Q: The target is an ArnR1-like winged helix-turn-helix domain-containing protein from Candidatus Lokiarchaeota archaeon Loki_b32.

Target sequence: MDLERLQESVERIKGIIKYICSHLRFSASEIEDNCKIARTTVNRYLKIWCNEKYIIWRKNRDSRNNSAYKEYEVTEKGLVIFSNFLSAVISI

Starting minibinder: MTEEELERRIEATVKEIGRFPGKLFDMIMEDHKDDGNEEEMKRELGALLTKIFVKMVPSYLRKVKAAQ

Structure prediction before any mutation:
């Protein structure tokens, strides 16, 4: 039955939001590695949240290999929304 | 900041909180768009997110009051 997969999807989003609220700056690879979510799914969620202005990103470089990557940062608006979501989830 | 501006910010935040469950609904349903039982999944997800939503606005307003 697909309901178990539905609950798993909800728990994964709770985990991403918890990570974001704990690490205010982050990369897609950090979410992928720490939350165990496929990169394509992570990128889709982050794109949606960028569109809503919950997070922003800037180009950064890894000094070890000189490769470019996106460094995300949660906005004040995003922190309010995400933290209130977590408060509501914990109280259930 | 003026009292009028503070009230405007609170109202805007409450509206954004009201939109957030719908965004989560769309995000999660996209993950399951090829699954069977789509209509049952919509009902179950809607019920779950509604439980969360009904708590988000009161939680925010309590935090705003505590900060005053």
């Amino acid at each position: 039955m697909d309901l178990e997969r539905l609950q798993e999807s909800v728990e994964r989003i709770k985990g991403i939001i918890k990570y974001i609220c704990s690490h205010l700056r982050f990369s897609a690879s950090e979410i992928e590695d720490n939350c165990k979510i496929a990169r394509t799914t992570v990128n889709r969620y982050l794109k949606i949240w960028c569109n809503e202005k919950y997070i922003i990103w800037r180009k950064n470089r890894d000094s070890r290999n000189n490769s470019a990557y996106k460094e995300y940062e949660v906005t004040e608006k995003g922190l309010v929304i995400f933290s209130n979501f977590l408060s509501a989830v914990i109280s259930i | 900041m003026t009292e009028e501006e503070l009230e405007r910010r609170i109202e805007a935040t409450v509206k954004e909180i009201g939109r957030f469950p719908g965004k989560l609904f769309d995000m999660i349903m996209e993950d399951h768009k090829d699954d069977g039982n789509e209509e049952e999944m919509k009902r179950e997800l809607g019920a779950l997110l509604t439980k969360i939503f009904v708590k988000m606005v009161p939680s925010y307003l309590r935090k705003v009051k505590a900060a005053q």

A: All structures and binding effects here are computed, and only experiments could confirm them.

Q: What does the first step, p.Lys55Arg, do?

A: Predicted binding is about the same, so the starting design remains the current lead. Lys55, on the binder's second helix, lies against target Ala88 and Ile92. Arginine gives up Ile92 but hydrogen-bonds to the Ala88 backbone, apparently an even trade.

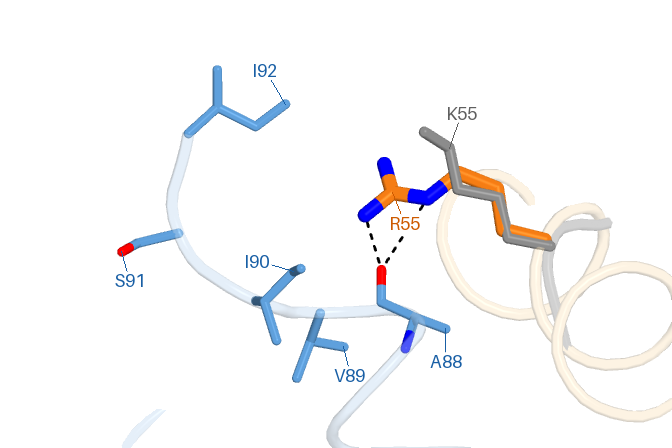
p.Lys55Arg, with the old side chain gray, the new one orange, and target residues, including Ala88 and Ile92, blue. The close-ups each come from a single predicted structure, whose polar contacts are dashed; the text goes by what most predictions agree on, which may be fewer bonds.

Q: And p.Asn37Trp, in the loop between the binder's helices?

A: It comes out ahead in the prediction and becomes the current lead. Asparagine touches target Met1, whereas tryptophan rests on Leu6, whose hydrophobic side chain plausibly suits a large ring. Binder Ser59 also gains a hydrogen bond to target Asn84.

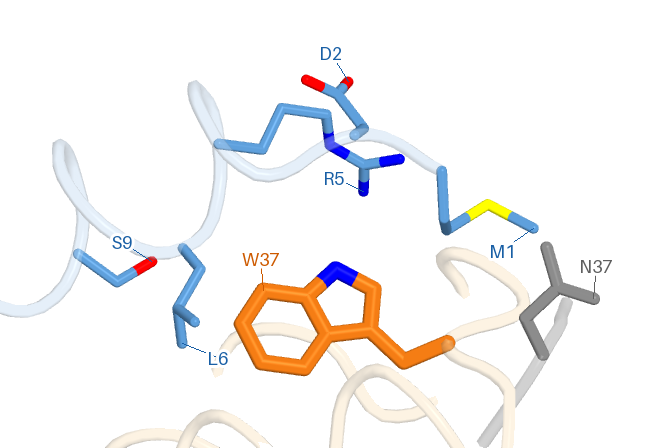
p.Asn37Trp beside target Met1, Arg5 and Leu6.

Q: What if that tryptophan changes again, with p.Trp37Gly?

A: Predicted binding is weaker, so Trp37 stays. With no side chain, glycine loses target Leu6 and only grazes Met1, supporting the idea that covering Leu6 helps.

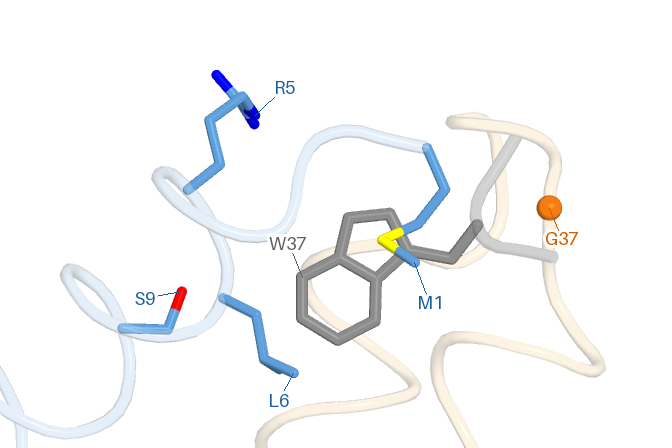
p.Trp37Gly near target Met1 and Leu6.

Q: How do p.Glu16Gln, p.Glu38Met and p.Glu44Asp fare together?

A: They score far below the current lead. Glu16, on the binder's first helix, forms a salt bridge with target Lys77, hydrogen-bonds to Tyr54 and touches Ile81. Neutral glutamine merely leans on Lys77. Binder positions 38 and 44 make little or no contact before or after, so position 16 is the likeliest cause, though this step cannot isolate it.

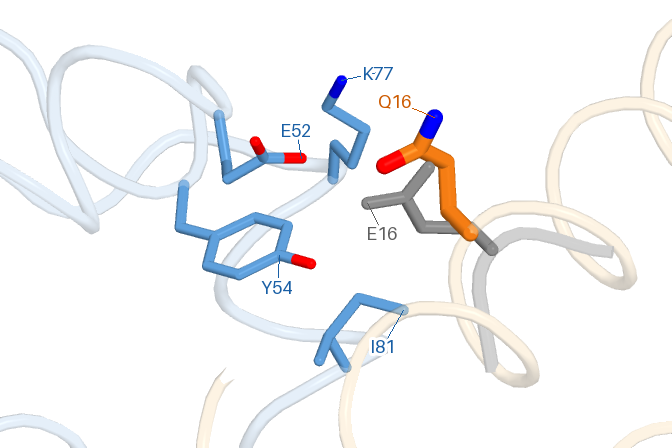
p.Glu16Gln among target Tyr54, Lys77 and Ile81.

Q: What about p.Lys23Arg, further along the first helix?

A: The prediction is essentially unchanged, and Lys23 stays. Both side chains form a salt bridge with target Glu52, so either positive group seems to serve.

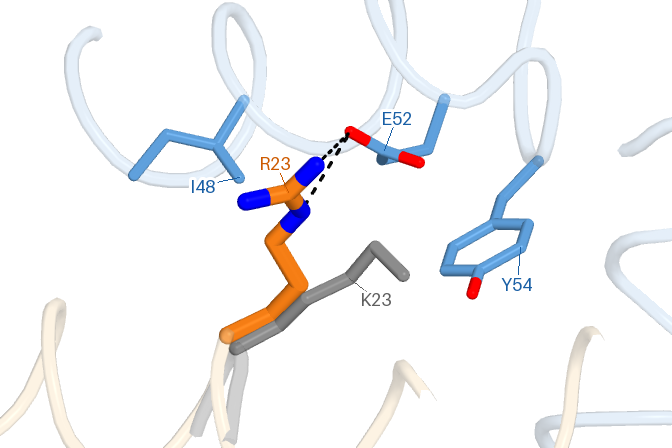
p.Lys23Arg beside target Ile48, Glu52 and Tyr54.

Q: What happens with p.Met56Phe, in the second helix?

A: It comes out far behind in the prediction. Methionine sits against target Asn84 and Phe85. Phenylalanine keeps both and adds Ala88, while binder Ser59 loses its hydrogen bond to target Asn84. The rigid ring may fit less well than a flexible chain, but the contacts don't explain so large a drop.

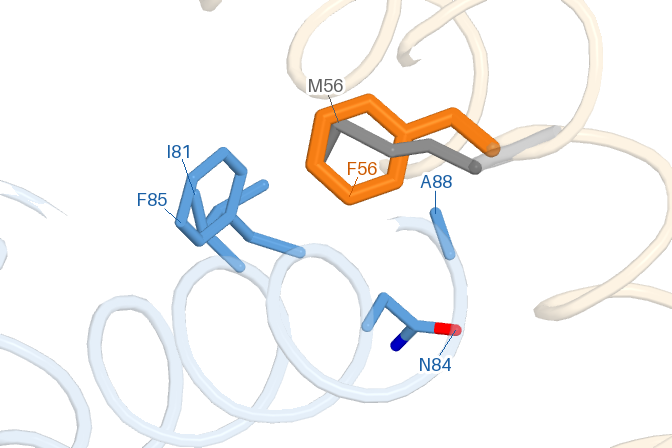
p.Met56Phe against target Asn84, Phe85 and Ala88.

Q: And p.Met41Asn, near the start of that helix?

A: It scores about level with the current lead and is not kept. Methionine touches target Asp2, while asparagine hydrogen-bonds to the backbone of target Met1. Binder Leu45 loses contact with target Leu6, so gains and losses may cancel.

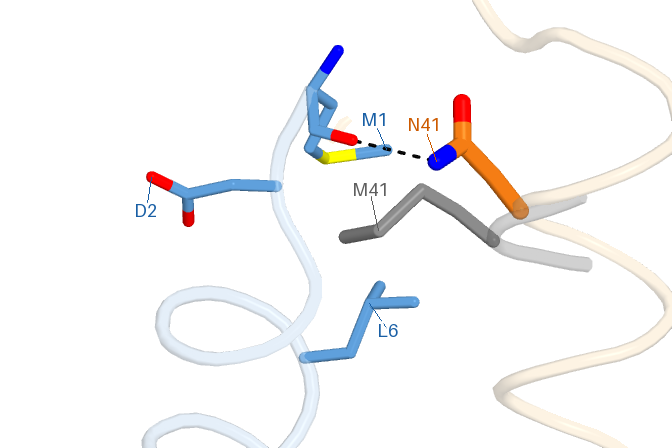
p.Met41Asn near target Met1, Asp2 and Leu6.

Q: How does p.Lys55Phe compare?

A: Predicted binding hardly moves, so lysine stays. The ring lies across target Ala88, Ser91 and Ile92, perhaps making up for the loss of lysine's hydrogen bond to the Ser91 backbone in the current lead.

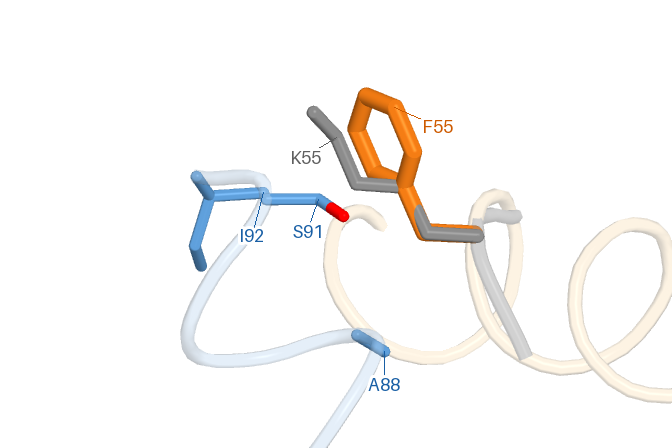
p.Lys55Phe beside target Ala88, Ser91 and Ile92.

Q: Back on the first helix, what does p.Ile28Tyr do?

A: It scores below the current lead. Isoleucine nestles against target Ser9 and Ile13. Tyrosine keeps these and also reaches Val10, hydrogen-bonding to its backbone. The contacts alone don't explain the result, though a bulky, polar-tipped ring may be awkward to bury here.

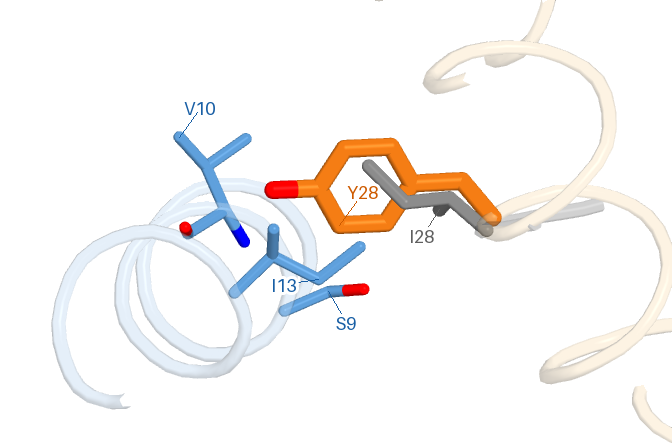
p.Ile28Tyr against target Ser9, Val10 and Ile13.

Q: And next door, p.Met27Arg?

A: Predicted binding weakens. Methionine fits among target Tyr45, Ile48 and Trp49. Arginine loses Trp49 and a backbone hydrogen bond with target Arg44, and puts its positive charge near Arg44's own. Both repulsion and the hydrophobic surroundings probably count against it.

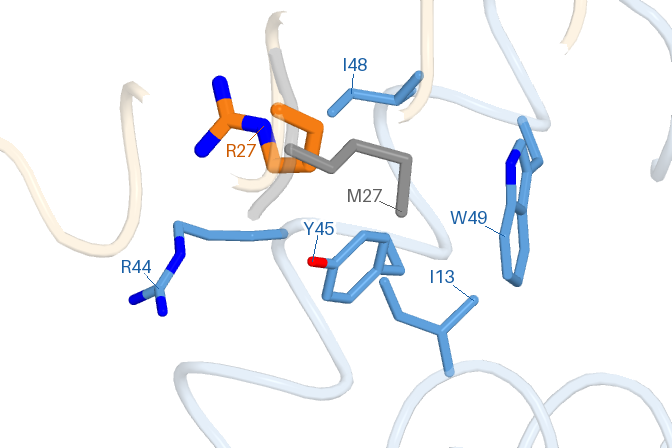
p.Met27Arg among target Arg44, Tyr45, Ile48 and Trp49.

Q: What comes of p.Glu16Arg?

A: This edit falls far behind in the prediction. Glutamate's links to target Tyr54, Lys77 and Ile81 vanish, and arginine finds no lasting partner. Binder Tyr60 and Lys63 also lose hydrogen bonds to the target. As a lone edit, it shows that position 16 matters, probably through its charge next to target Lys77.

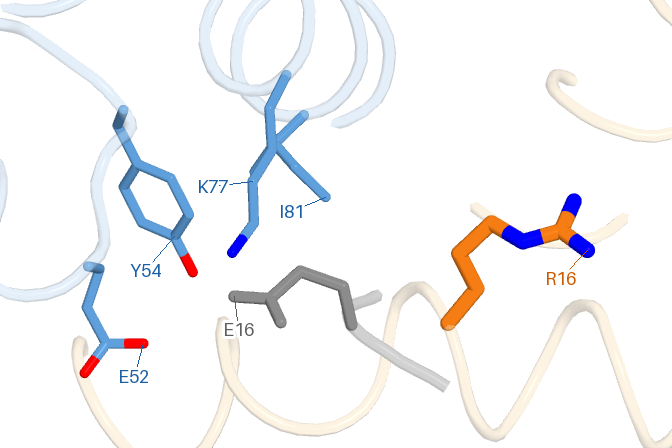
p.Glu16Arg near target Glu52, Tyr54 and Lys77.

Q: What about combining p.Glu16Asn, p.Phe20Trp and p.Glu40Phe?

A: Predicted binding is far weaker, and the binder cannot be placed reliably, so its new contacts are unknown. In the current lead, Glu16 pairs with target Lys77, binder Phe20 sits among target Tyr54, Ile81, Phe82 and Phe85, and binder Glu40 only brushes target Met1. Losing the charge or crowding the pocket could each hurt, but the edits cannot be separated.

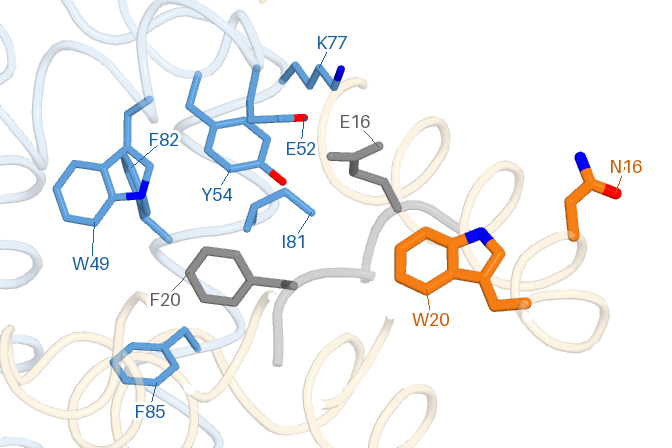
p.Phe20Trp and p.Glu16Asn, laid onto the earlier design's pose, near target Tyr54, Lys77 and Phe85.

Q: How does p.Asp31Asn fare, late in the first helix?

A: It comes out behind in the prediction. Aspartate forms salt bridges with target Arg12 and Arg44 and hydrogen-bonds to Tyr45. Asparagine hydrogen-bonds to Arg44 and Tyr45 but cannot form salt bridges. Since the shapes are so similar, the missing charge is the likely reason.

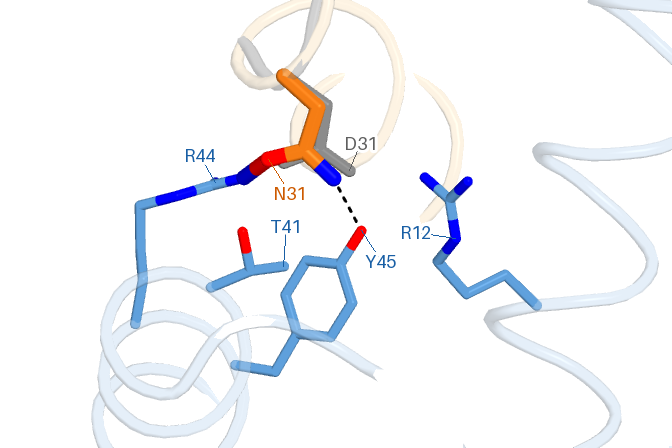
p.Asp31Asn among target Arg12, Arg44 and Tyr45.

Q: What does reversing a charge with p.Lys55Glu do?

A: The two designs score about the same, and the current lead stands. Glutamate still touches target Ala88 and Ser91, without the hydrogen bond, and binder Lys51 takes over the contact with target Ile92. Charge seems to matter little here.

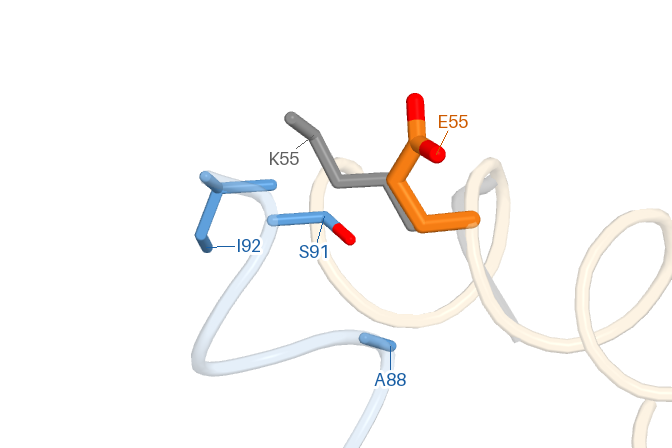
p.Lys55Glu beside target Ala88, Ser91 and Ile92.

Q: And p.Glu16Asp, p.Ile17Met and p.Lys55Leu in one step?

A: Predicted binding is stronger, and all three enter the current lead. Binder Asp16 lets go of target Tyr54 and Ile81 but keeps the Lys77 salt bridge, and is no longer close to the target's negative Glu52. Binder Met17 settles against target Ile81 and Asn84, where isoleucine scarcely reaches Ile81. Binder Leu55 retains only target Ala88 from lysine's contacts. Less repulsion and fuller packing may both help, but no single edit can be credited.

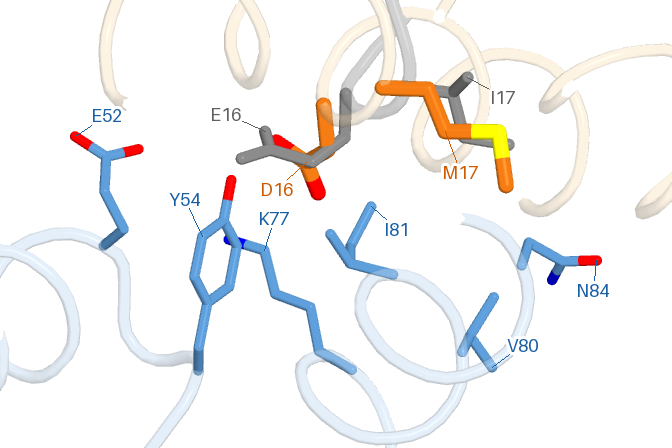
p.Glu16Asp and p.Ile17Met near target Glu52, Lys77, Ile81 and Asn84.

Q: In the loop, what about p.Asp35Glu?

A: It makes no clear difference to the prediction, so Asp35 stays. Either acid forms a salt bridge with target Arg5, suggesting some freedom in side-chain length.

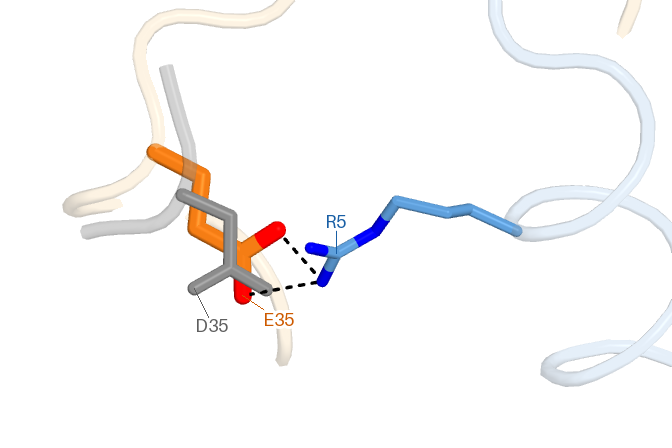
p.Asp35Glu beside target Arg5.

Q: How does p.Pro21Val, within the first helix, compare?

A: It scores above the current lead and replaces it. Neither residue makes a persistent target contact, but binder Arg19, Phe20 and Lys23 gain contacts with target Glu52, Ile17 and Ile48, respectively. Proline interrupts a helix's backbone hydrogen bonding, so replacing it may let its neighbors seat better.

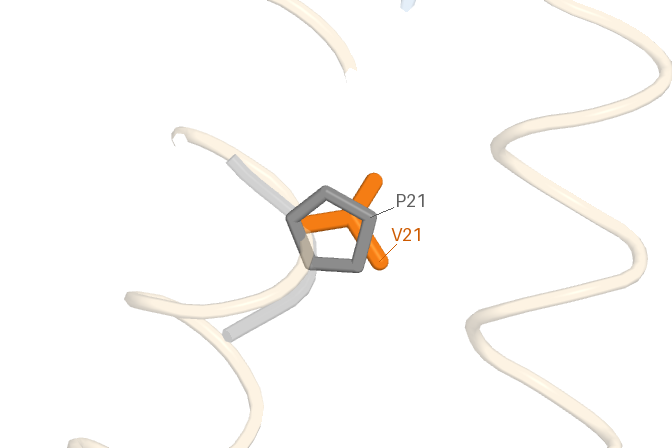
p.Pro21Val, with no target residue close enough to be drawn.

Q: And p.Leu24Arg, on the same helix?

A: Predicted binding is much weaker. Leucine lies against target Ile13 and Phe85, whereas arginine only skims Ile13, and binder Lys23 loses its salt bridge with target Glu52. A charge probably cannot settle into this hydrophobic patch.

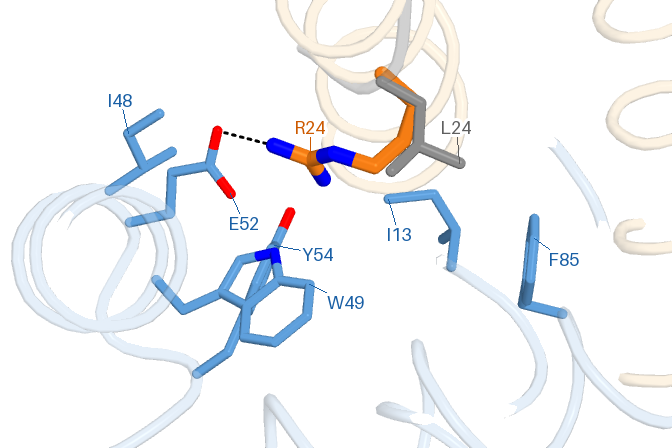
p.Leu24Arg near target Ile13, Glu52 and Phe85.

Q: Which design is best overall?

A: The one carrying p.Glu16Asp, p.Ile17Met, p.Pro21Val, p.Asn37Trp and p.Lys55Leu. It scores far above the start, and its interface is predicted with confidence.

Final sequence: MTEEELERRIEATVKDMGRFVGKLFDMIMEDHKDDGWEEEMKRELGALLTKIFVLMVPSYLRKVKAAQ

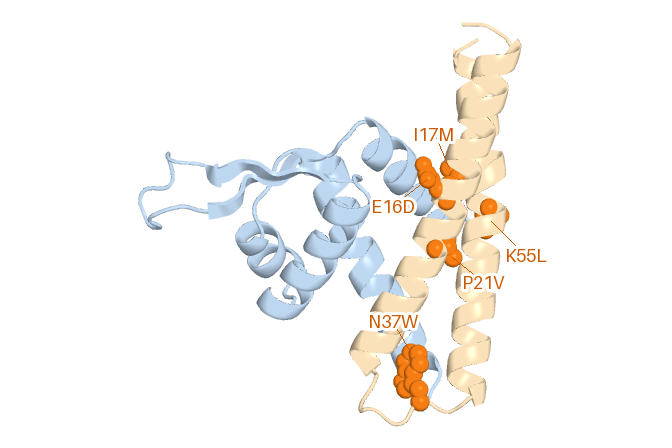
The final complex, with the target pale blue, the binder pale orange, and side chains that differ from the start as orange spheres.

Q: So what does this target want from a binder?

A: The predictions favor a hydrophobic center with matched charges around it. Binder Phe20, Leu24, Met27, Ile28 and Met56 cover the surface around target Ile13, Tyr45, Trp49 and Phe85. Arginine at binder position 24 or 27 is disfavored, as are the larger rings of Tyr28 and Phe56, even though those add contacts. A large ring is favored in the loop, where binder Trp37 covers target Leu6.

Around that center, the predictions favor an acid at binder position 16 facing target Lys77, and aspartate at 31 facing target Arg44. Lysine or arginine serves at 23, either acid at 35, and position 55 tolerates varied chemistry. Met17 appears compatible, though it is only seen alongside other edits. At 21, valine is favored over proline, so positions that may shape the helix deserve attention even when they don't touch the target.